# How do mutations change a minibinder against ribulose-phosphate 3-epimerase?

The binder covers a patch of loops, helices and strands on ribulose-phosphate 3-epimerase from Coriobacteriia, where charged side chains mix with nonpolar spots and exposed backbone. Two helices of the 93-residue minibinder face this surface.

Target sequence: MNNVLVAPSVLSTDFSKLKSELDSIANADYIHYDVMDGHFVPNISFGPDIFSYCKKSSDLPIDVHLMVTNPAEIAPLFLDRGADVVTFHYEAELHAHRLVHLIKDSGAKAGISLCPGTPVSVLEDLIEDLDLVLIMTVNPGFGGQKFIPHSIEKLKALKELCRKHNVNPLIEVDGGISEANAADVVVAGANMLVAGSAVFGQVDRGSTIETIRSAGESVLTIQG

Starting binder: DEALRYLRAAAEAFERLLERGRDNLGSRQFRARLDHDGVKARRAAPEIEDPELRRRAREFADAAEEYLRTGSAESLRRLLEAFRRFEEALARQ

The two are predicted to dock like this:
Amino acid sequence: MNNVLVAPSVLSTDFSKLKSELDSIANADYIHYDVMDGHFVPNISFGPDIFSYCKKSSDLPIDVHLMVTNPAEIAPLFLDRGADVVTFHYEAELHAHRLVHLIKDSGAKAGISLCPGTPVSVLEDLIEDLDLVLIMTVNPGFGGQKFIPHSIEKLKALKELCRKHNVNPLIEVDGGISEANAADVVVAGANMLVAGSAVFGQVDRGSTIETIRSAGESVLTIQG
Amino acid sequence: DEALRYLRAAAEAFERLLERGRDNLGSRQFRARLDHDGVKARRAAPEIEDPELRRRAREFADAAEEYLRTGSAESLRRLLEAFRRFEEALARQ
Repeated sequence: MNNVLVAPSVLSTDFSKLKSELDSIANADYIHYDVMDGHFVPNISFGPDIFSYCKKSSDLPIDVHLMVTNPAEIAPLFLDRGADVVTFHYEAELHAHRLVHLIKDSGAKAGISLCPGTPVSVLEDLIEDLDLVLIMTVNPGFGGQKFIPHSIEKLKALKELCRKHNVNPLIEVDGGISEANAADVVVAGANMLVAGSAVFGQVDRGSTIETIRSAGESVLTIQG
Repeated sequence: DEALRYLRAAAEAFERLLERGRDNLGSRQFRARLDHDGVKARRAAPEIEDPELRRRAREFADAAEEYLRTGSAESLRRLLEAFRRFEEALARQ
């Protein structure tokens, strides 16, 4: 991967103006869509109906992050509505291999997310089947949290795991990401950056997205 | 059927991009949308019962991959033609 992708999080938008909020990030690479059920995390976000509105309102691919206790039951709701990426938490699904293939067979890209306390080694026998790995750089459930420094070591370990298996999934980070740490996570192996308040807290969202992308890309070479 | 729903979603998304005009072609957003639509078509095609739609989905996926790799005017023309045929086959479902 020789470029950095930026995925602003819908969680940080003003829902009374959702269409214009999505228009303000037209130069992003993805819309990051957080689904929270109040059980996996102590917060409730939004579901398939708001997703459908986002899908109709933007041409950007939508990156669905399932923070739910029953992802095998929930994933089809978003797949049926055309989700481009569906990512579920390893900690929520005993049959991760089966769910990865359910997602892929539907035509979407399949991802697995790991909470801060879950080692990347759990992916040893799954990594060759994954389109995306999401490393949470905060505990999931709330925006505005401070970046967890150990995430850098997890990213390095994930990059080595991918090298060992000769695979190149998207390596996504979510939590406390801004232009200030974009270079650090990209050096460690990330190539897809989720940013919420760092983008939507700014008046000029397009310029902010480019700043984050450029900060991350500043550490890449032509070879990667 | 699930595969058909995913193919329709891909076709609708790509058509909206084409409607945004020539300046959008080749943009980061166009390429990203095309990548996902191509993957959807590729992965869903084996589950499609209709042989014509299955063939057109594969042809669209092939053309998408080629354009993403080369970026040439010739590959773009082939992509647009492959999409038109794919969309026609979908409409017959």

Every structure and outcome here is computed, and none comes from a binding measurement. Each round mutates the running best, initially the starting binder, and is judged against it.

## Round 1: R28Y and Q29R

Is the R28Y/Q29R variant predicted to be a stronger binder?

Result: No, it is predicted to be far weaker. On binder helix 2, R28 forms a salt bridge with target D29, and Q29 rests against target L60. The variant cannot be placed reliably. Losing the bridge may matter, but the two mutations cannot be judged separately.

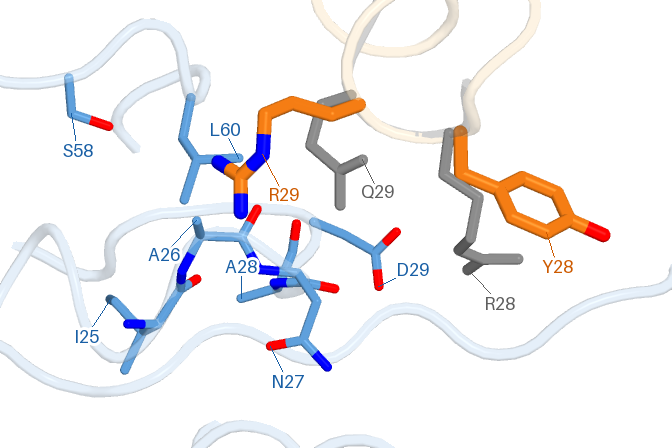
R28Y and Q29R, overlaid on the earlier pose near target D29 and L60, with old side chains gray, new ones orange and target residues blue. Throughout, dashed lines are the polar contacts of just the one model drawn; only those that persist from model to model count as bonds in the text.

## Round 2: H36L and V39L

Which word fits the H36L/V39L variant's predicted binding: stronger or weaker?

Result: Neither; about equal. On helix 2, L36 keeps histidine's packing against target Y30, P61, D84 and K109 but lacks its hydrogen bond to Y30. Binder L39 meets target K109, as valine does. The hydrogen bond therefore looks dispensable in this pairing. Neither mutation is kept.

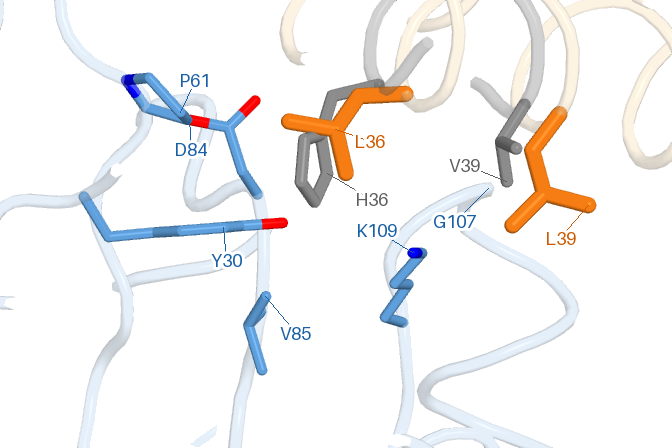
H36L and V39L beside target Y30, P61, D84 and K109.

## Round 3: H36Y and K40I

A quick check on H36Y with K40I: gain, loss, or wash?

Result: A large predicted loss. Tyrosine adds bulk where binder H36 fits among target Y30, P61 and D84, while isoleucine replaces a helix 2 lysine lying against target G107. No trustworthy pose emerges, so crowding and lost charge both remain possible causes.

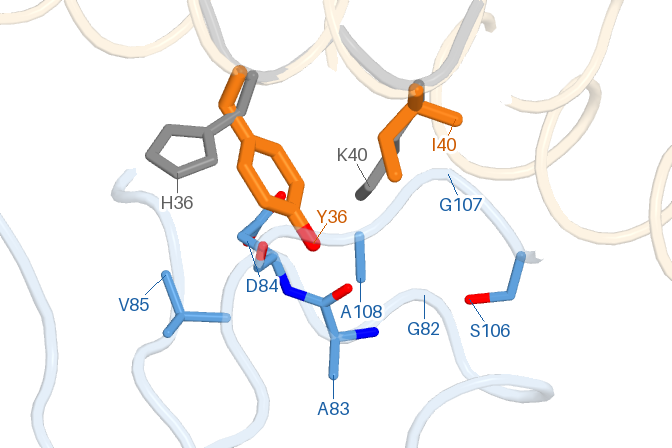
H36Y and K40I, overlaid on the earlier pose near target D84 and G107.

## Round 4: V39R

With V39R, does the binder become less sticky toward the target?

Result: Yes, it is predicted to be less sticky. Binder V39 leans on target K109, so arginine would bring one positive charge close to another. Repulsion is plausible, especially as neutral leucine is tolerated in round 2, but the variant's placement is uncertain.

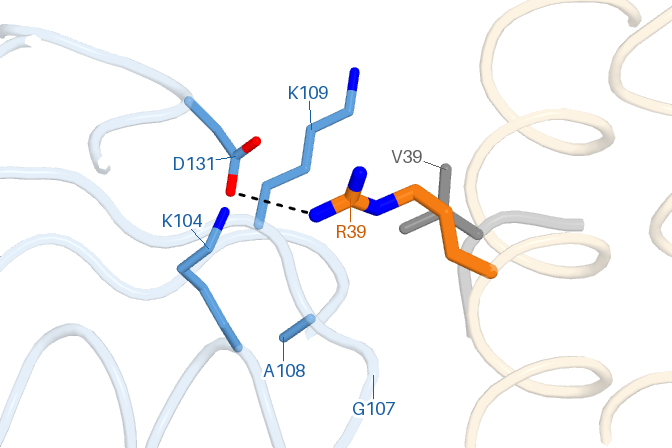
V39R near target K104, K109 and D131.

## Round 5: K40E

Does the K40E variant bind less well than the running best?

Result: Yes, far less well in the prediction. Binder K40 touches target G107 and lies near target K55. Although glutamate might seem a better neighbor for K55, the variant finds no dependable pose. Repulsion from nearby target D84 could explain this.

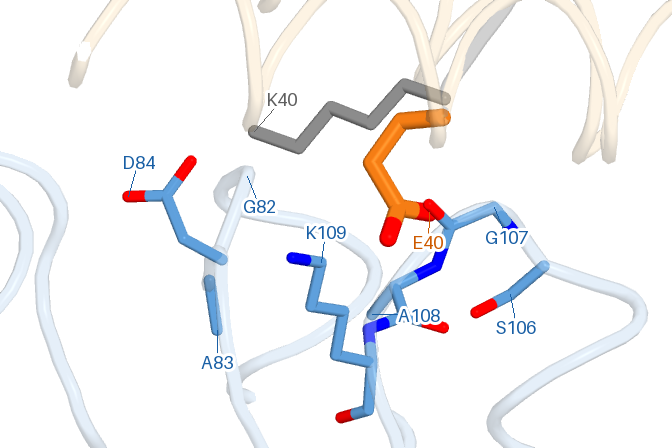
K40E, overlaid on the earlier pose near target G82, D84 and G107.

## Round 6: A9F

What's the binding verdict on A9F?

Result: Favorable, with much stronger predicted binding. On helix 1, alanine makes no lasting contact, whereas phenylalanine reaches target K55, D80, R81 and G82. Even charged residues offer carbon surfaces, and covering them with a ring probably supplies the gain. A9F is carried forward.

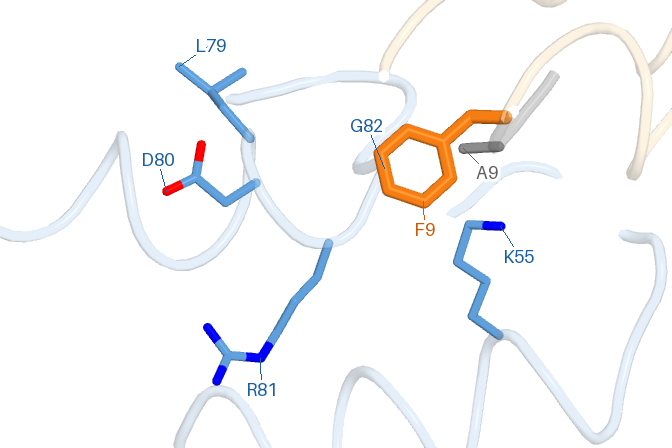
A9F beside target K55, D80, R81 and G82.

## Round 7: K40T

Is the K40T variant expected to be a stronger binder?

Result: No, it is expected to be weaker. In the running best, binder K40 forms a salt bridge with target D84 and hydrogen bonds to the backbone of G82 and A83. Threonine contacts only target G107, apparently lacking the reach and charge to replace lysine.

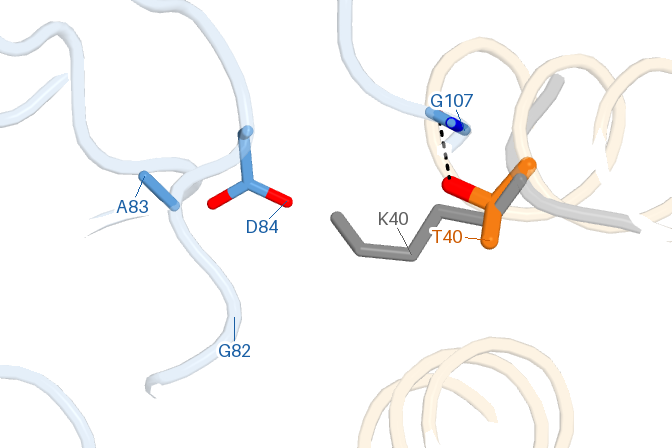
K40T near target G82, A83, D84 and G107.

## Round 8: G21R and A44V

Is predicted binding stronger or weaker with G21R and A44V?

Result: Stronger. On helix 1, R21 forms a salt bridge with target D59, where glycine has no stable contact. On helix 2, A44 grazes target D105, and valine also brushes S106 and G107. The bridge is an appealing explanation, but neither mutation is tested alone. Both are kept.

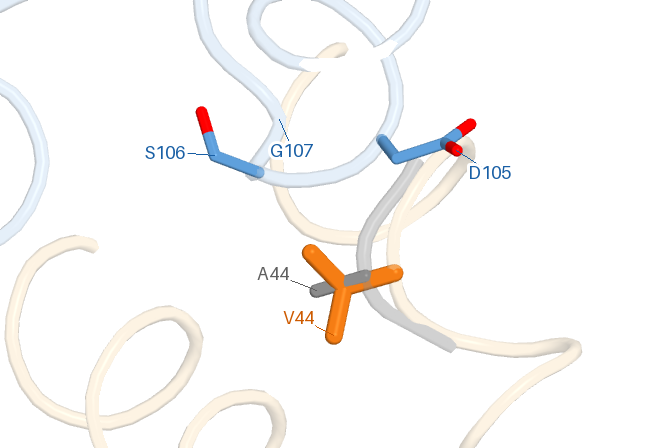
A44V near target D105, S106 and G107.

## Round 9: R5D, H36R and K40R

Are R5D, H36R and K40R together a gain, a loss, or a wash?

Result: A large predicted loss. R5D, on helix 1, turns the salt-bridge partner of target D80 into a like charge. Long arginines replace binder H36, which hydrogen-bonds to target Y30, and binder K40, beside target G107. The modelled complex is unreliable, and no single mutation can be blamed.

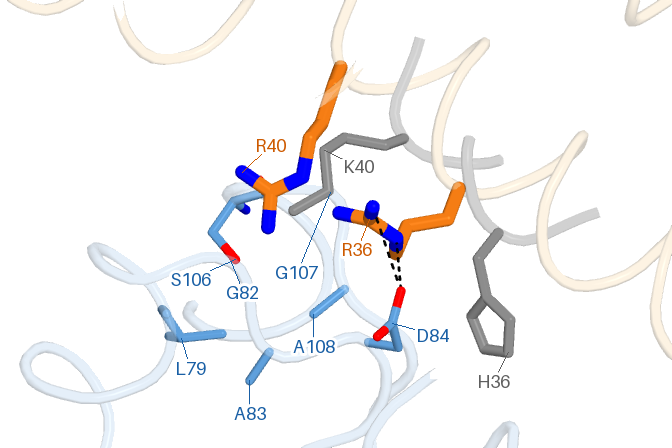
H36R and K40R near target G82, D84 and G107.

## Round 10: R43I

Does R43I make the binder less sticky?

Result: Yes, less sticky as modelled. On helix 2, R43 forms a salt bridge with target D131, hydrogen-bonds to the backbone of A108 and lies against K104 and G107. Isoleucine offers only packing against target D105 and G107, which seems not to repay the lost polar contacts.

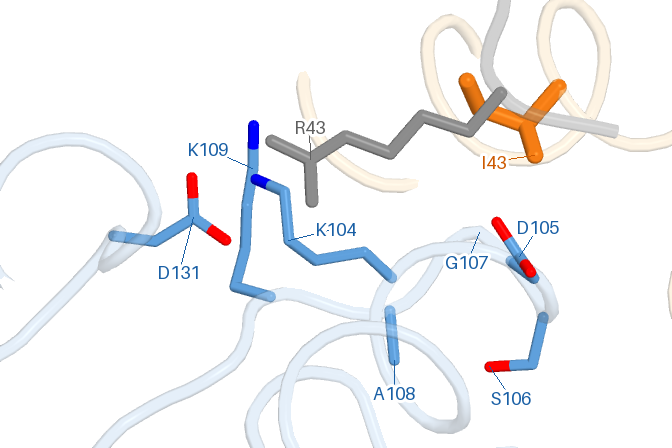
R43I near target D105, G107, A108 and D131.

## Round 11: A13D

Does the A13D variant bind less well than the running best?

Result: No, it is predicted to bind better. This helix 1 alanine has no persistent partner, but aspartate forms a salt bridge with target K55. That attraction appears to outweigh having the target's negative D84 nearby. A13D joins the running best.

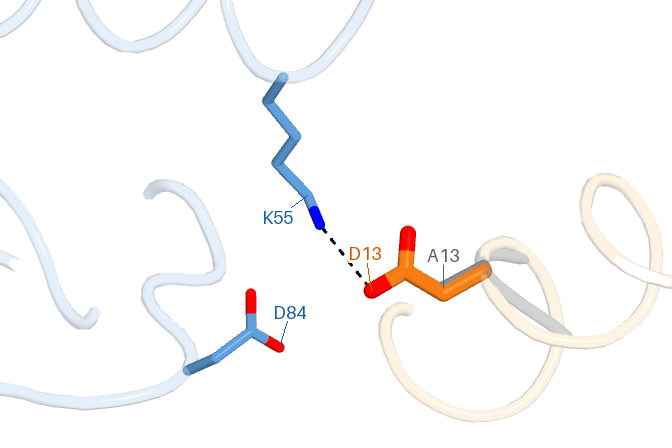
A13D near target K55 and D84.

## Round 12: R43T

What's the verdict on binding for R43T?

Result: Unfavorable, with far weaker predicted binding. Like isoleucine, threonine touches target D105 and G107 but loses the bridge to D131 and the hydrogen bond to A108. A nonpolar and a polar replacement both fall short, suggesting that arginine's length and charge matter.

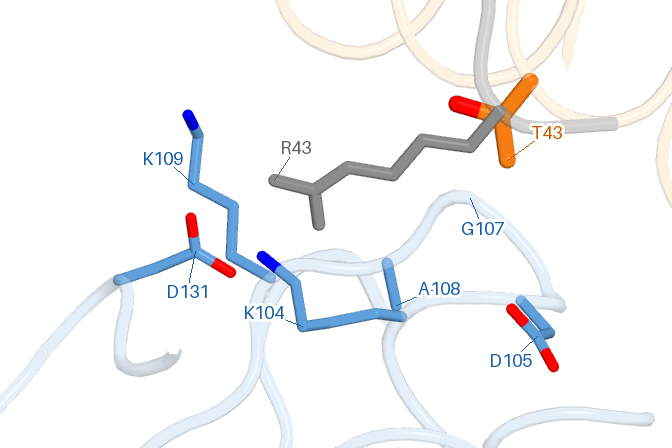
R43T near target D105, G107, A108 and D131.

## Round 13: R28Q

Is the R28Q variant computed to be a stronger binder?

Result: No, it is computed to be far weaker. Binder R28 now bridges to target D29 and E217, hydrogen-bonds to the backbone of V4 and rests against R213. Neutral glutamine cannot form salt bridges, which may be why no convincing pose appears.

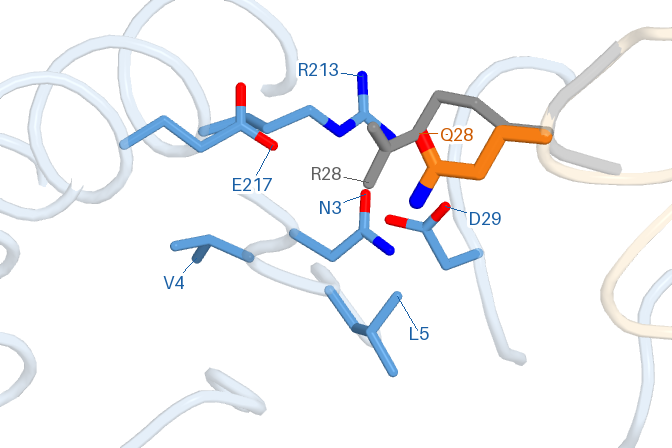
R28Q, overlaid on the earlier pose near target V4, D29, R213 and E217.

## Round 14: L17A, R20A and A32L

Which describes predicted binding with L17A, R20A and A32L: stronger or weaker?

Result: Stronger. On helix 2, A32 touches only target P61, while leucine also covers D29 and Y30. On helix 1, position 17 still grazes target D59, and position 20 still meets D59 but loses a hydrogen bond to the backbone of target K56. Broader packing may drive the gain, though A32L is not isolated. All three are kept.

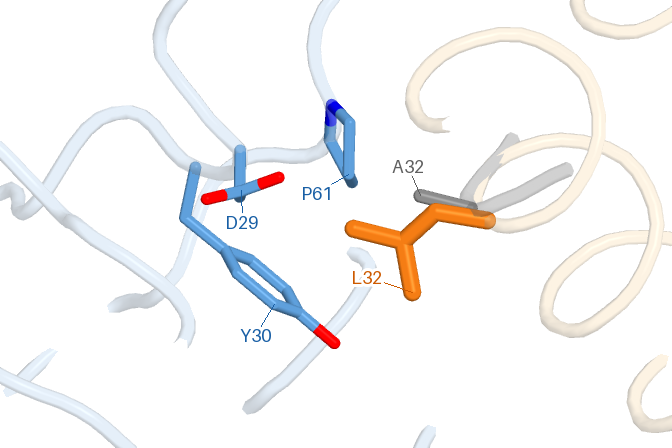
A32L beside target D29, Y30 and P61.

## Round 15: Y6F

A quick check on Y6F: gain, loss, or wash?

Result: A predicted wash. On helix 1, phenylalanine keeps tyrosine's contact with target S106 but loses its hydrogen bond to D80. That bond seems to add little, perhaps because water can substitute. The running best retains Y6.

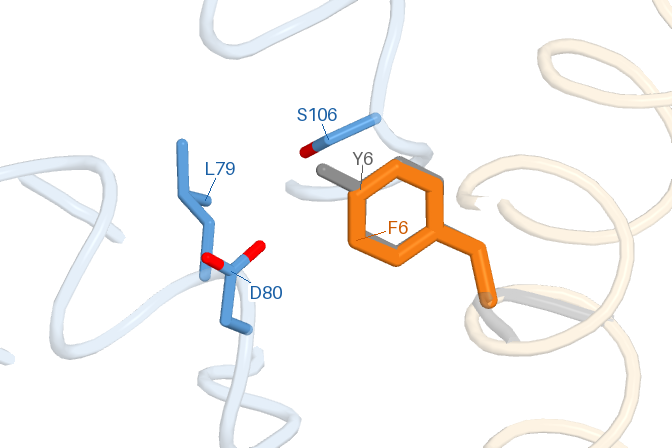
Y6F near target L79, D80 and S106.

## Round 16: R21D and K40L

With R21D and K40L, does the binder become less sticky?

Result: Yes, it is predicted to be far less sticky. Binder R21 pairs with target D59 and hydrogen-bonds to the backbone of A26; aspartate would probably repel D59. K40L also removes the lysine beside target G107. The variant has no reliable placement, and either mutation could be responsible.

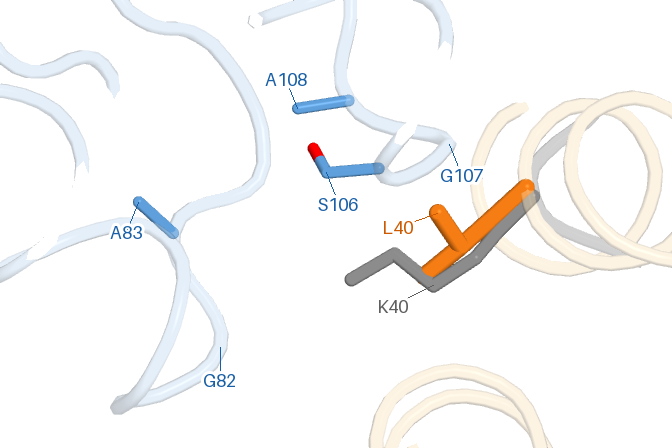
K40L, overlaid on the earlier pose near target G82, A83 and G107.

## Round 17: R28N

Does the R28N variant bind less well than the running best?

Result: Yes, its computed binding is far weaker. Asparagine touches target N3 and hydrogen-bonds to the backbone of N2, but arginine's bridges to target D29 and E217 are gone. As with glutamine, polarity alone seems insufficient.

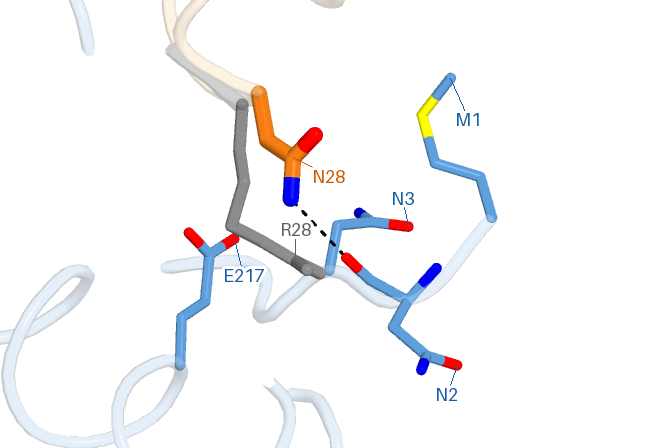
R28N near target N2, N3 and E217, with the old binder overlaid on the new pose.

## Round 18: F9G, D13K and Q29L

What's the binding verdict on F9G, D13K and Q29L?

Result: Unfavorable, with far weaker predicted binding. Glycine loses all the packing of binder F9. Lysine at 13 bridges to target D84 in place of aspartate's bridge to K55. Leucine at 29 still meets target L60 but loses hydrogen bonds to the backbone of N27 and A28. Round 6 suggests the missing ring matters, though each mutation's share is unknown.

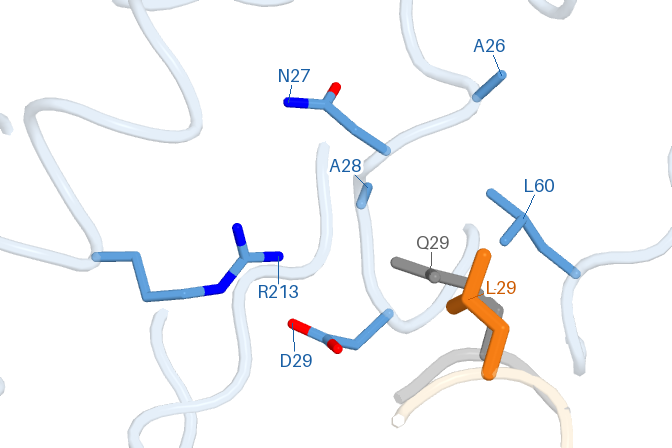
Q29L near target N27, A28 and L60.

## Which design ranks best overall?

The round 14 design does, with far better predicted binding than the start. It carries A9F, A13D, L17A, R20A, G21R, A32L and A44V.

Final binder: DEALRYLRFAAEDFERALEARRDNLGSRQFRLRLDHDGVKARRVAPEIEDPELRRRAREFADAAEEYLRTGSAESLRRLLEAFRRFEEALARQ

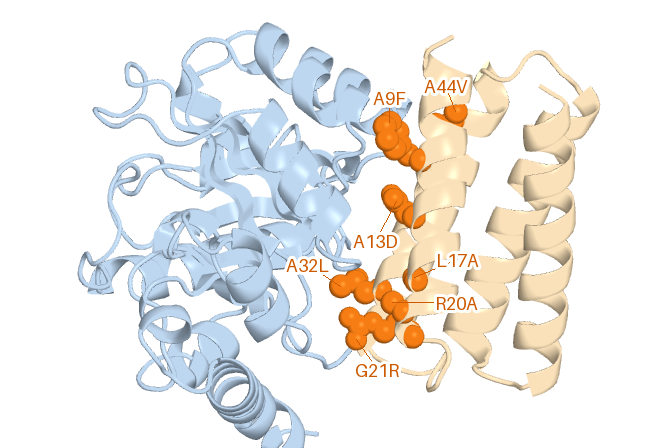
The final complex, with the target pale blue, the binder pale orange and side chains that differ from the start as orange spheres.

## What does this target want from a binder?

The predictions favor long, positive side chains at three helix 2 positions: R28 for target D29 and E217, K40 near target D84 and G107, and R43 for target D131. On helix 1, they favor phenylalanine at 9 against target D80 to G82, and aspartate at 13 opposite target K55.

Binder R21 beside target D59 and binder L32 over target Y30 and P61 also look useful, though their support comes from combined mutations. Packing appears to matter more than hydrogen bonding at binder positions 6 and 36.

The changes to avoid, by these predictions, are shorter neutral residues at binder positions 28, 40 and 43, an acid at 40, and arginine at 39 beside target K109.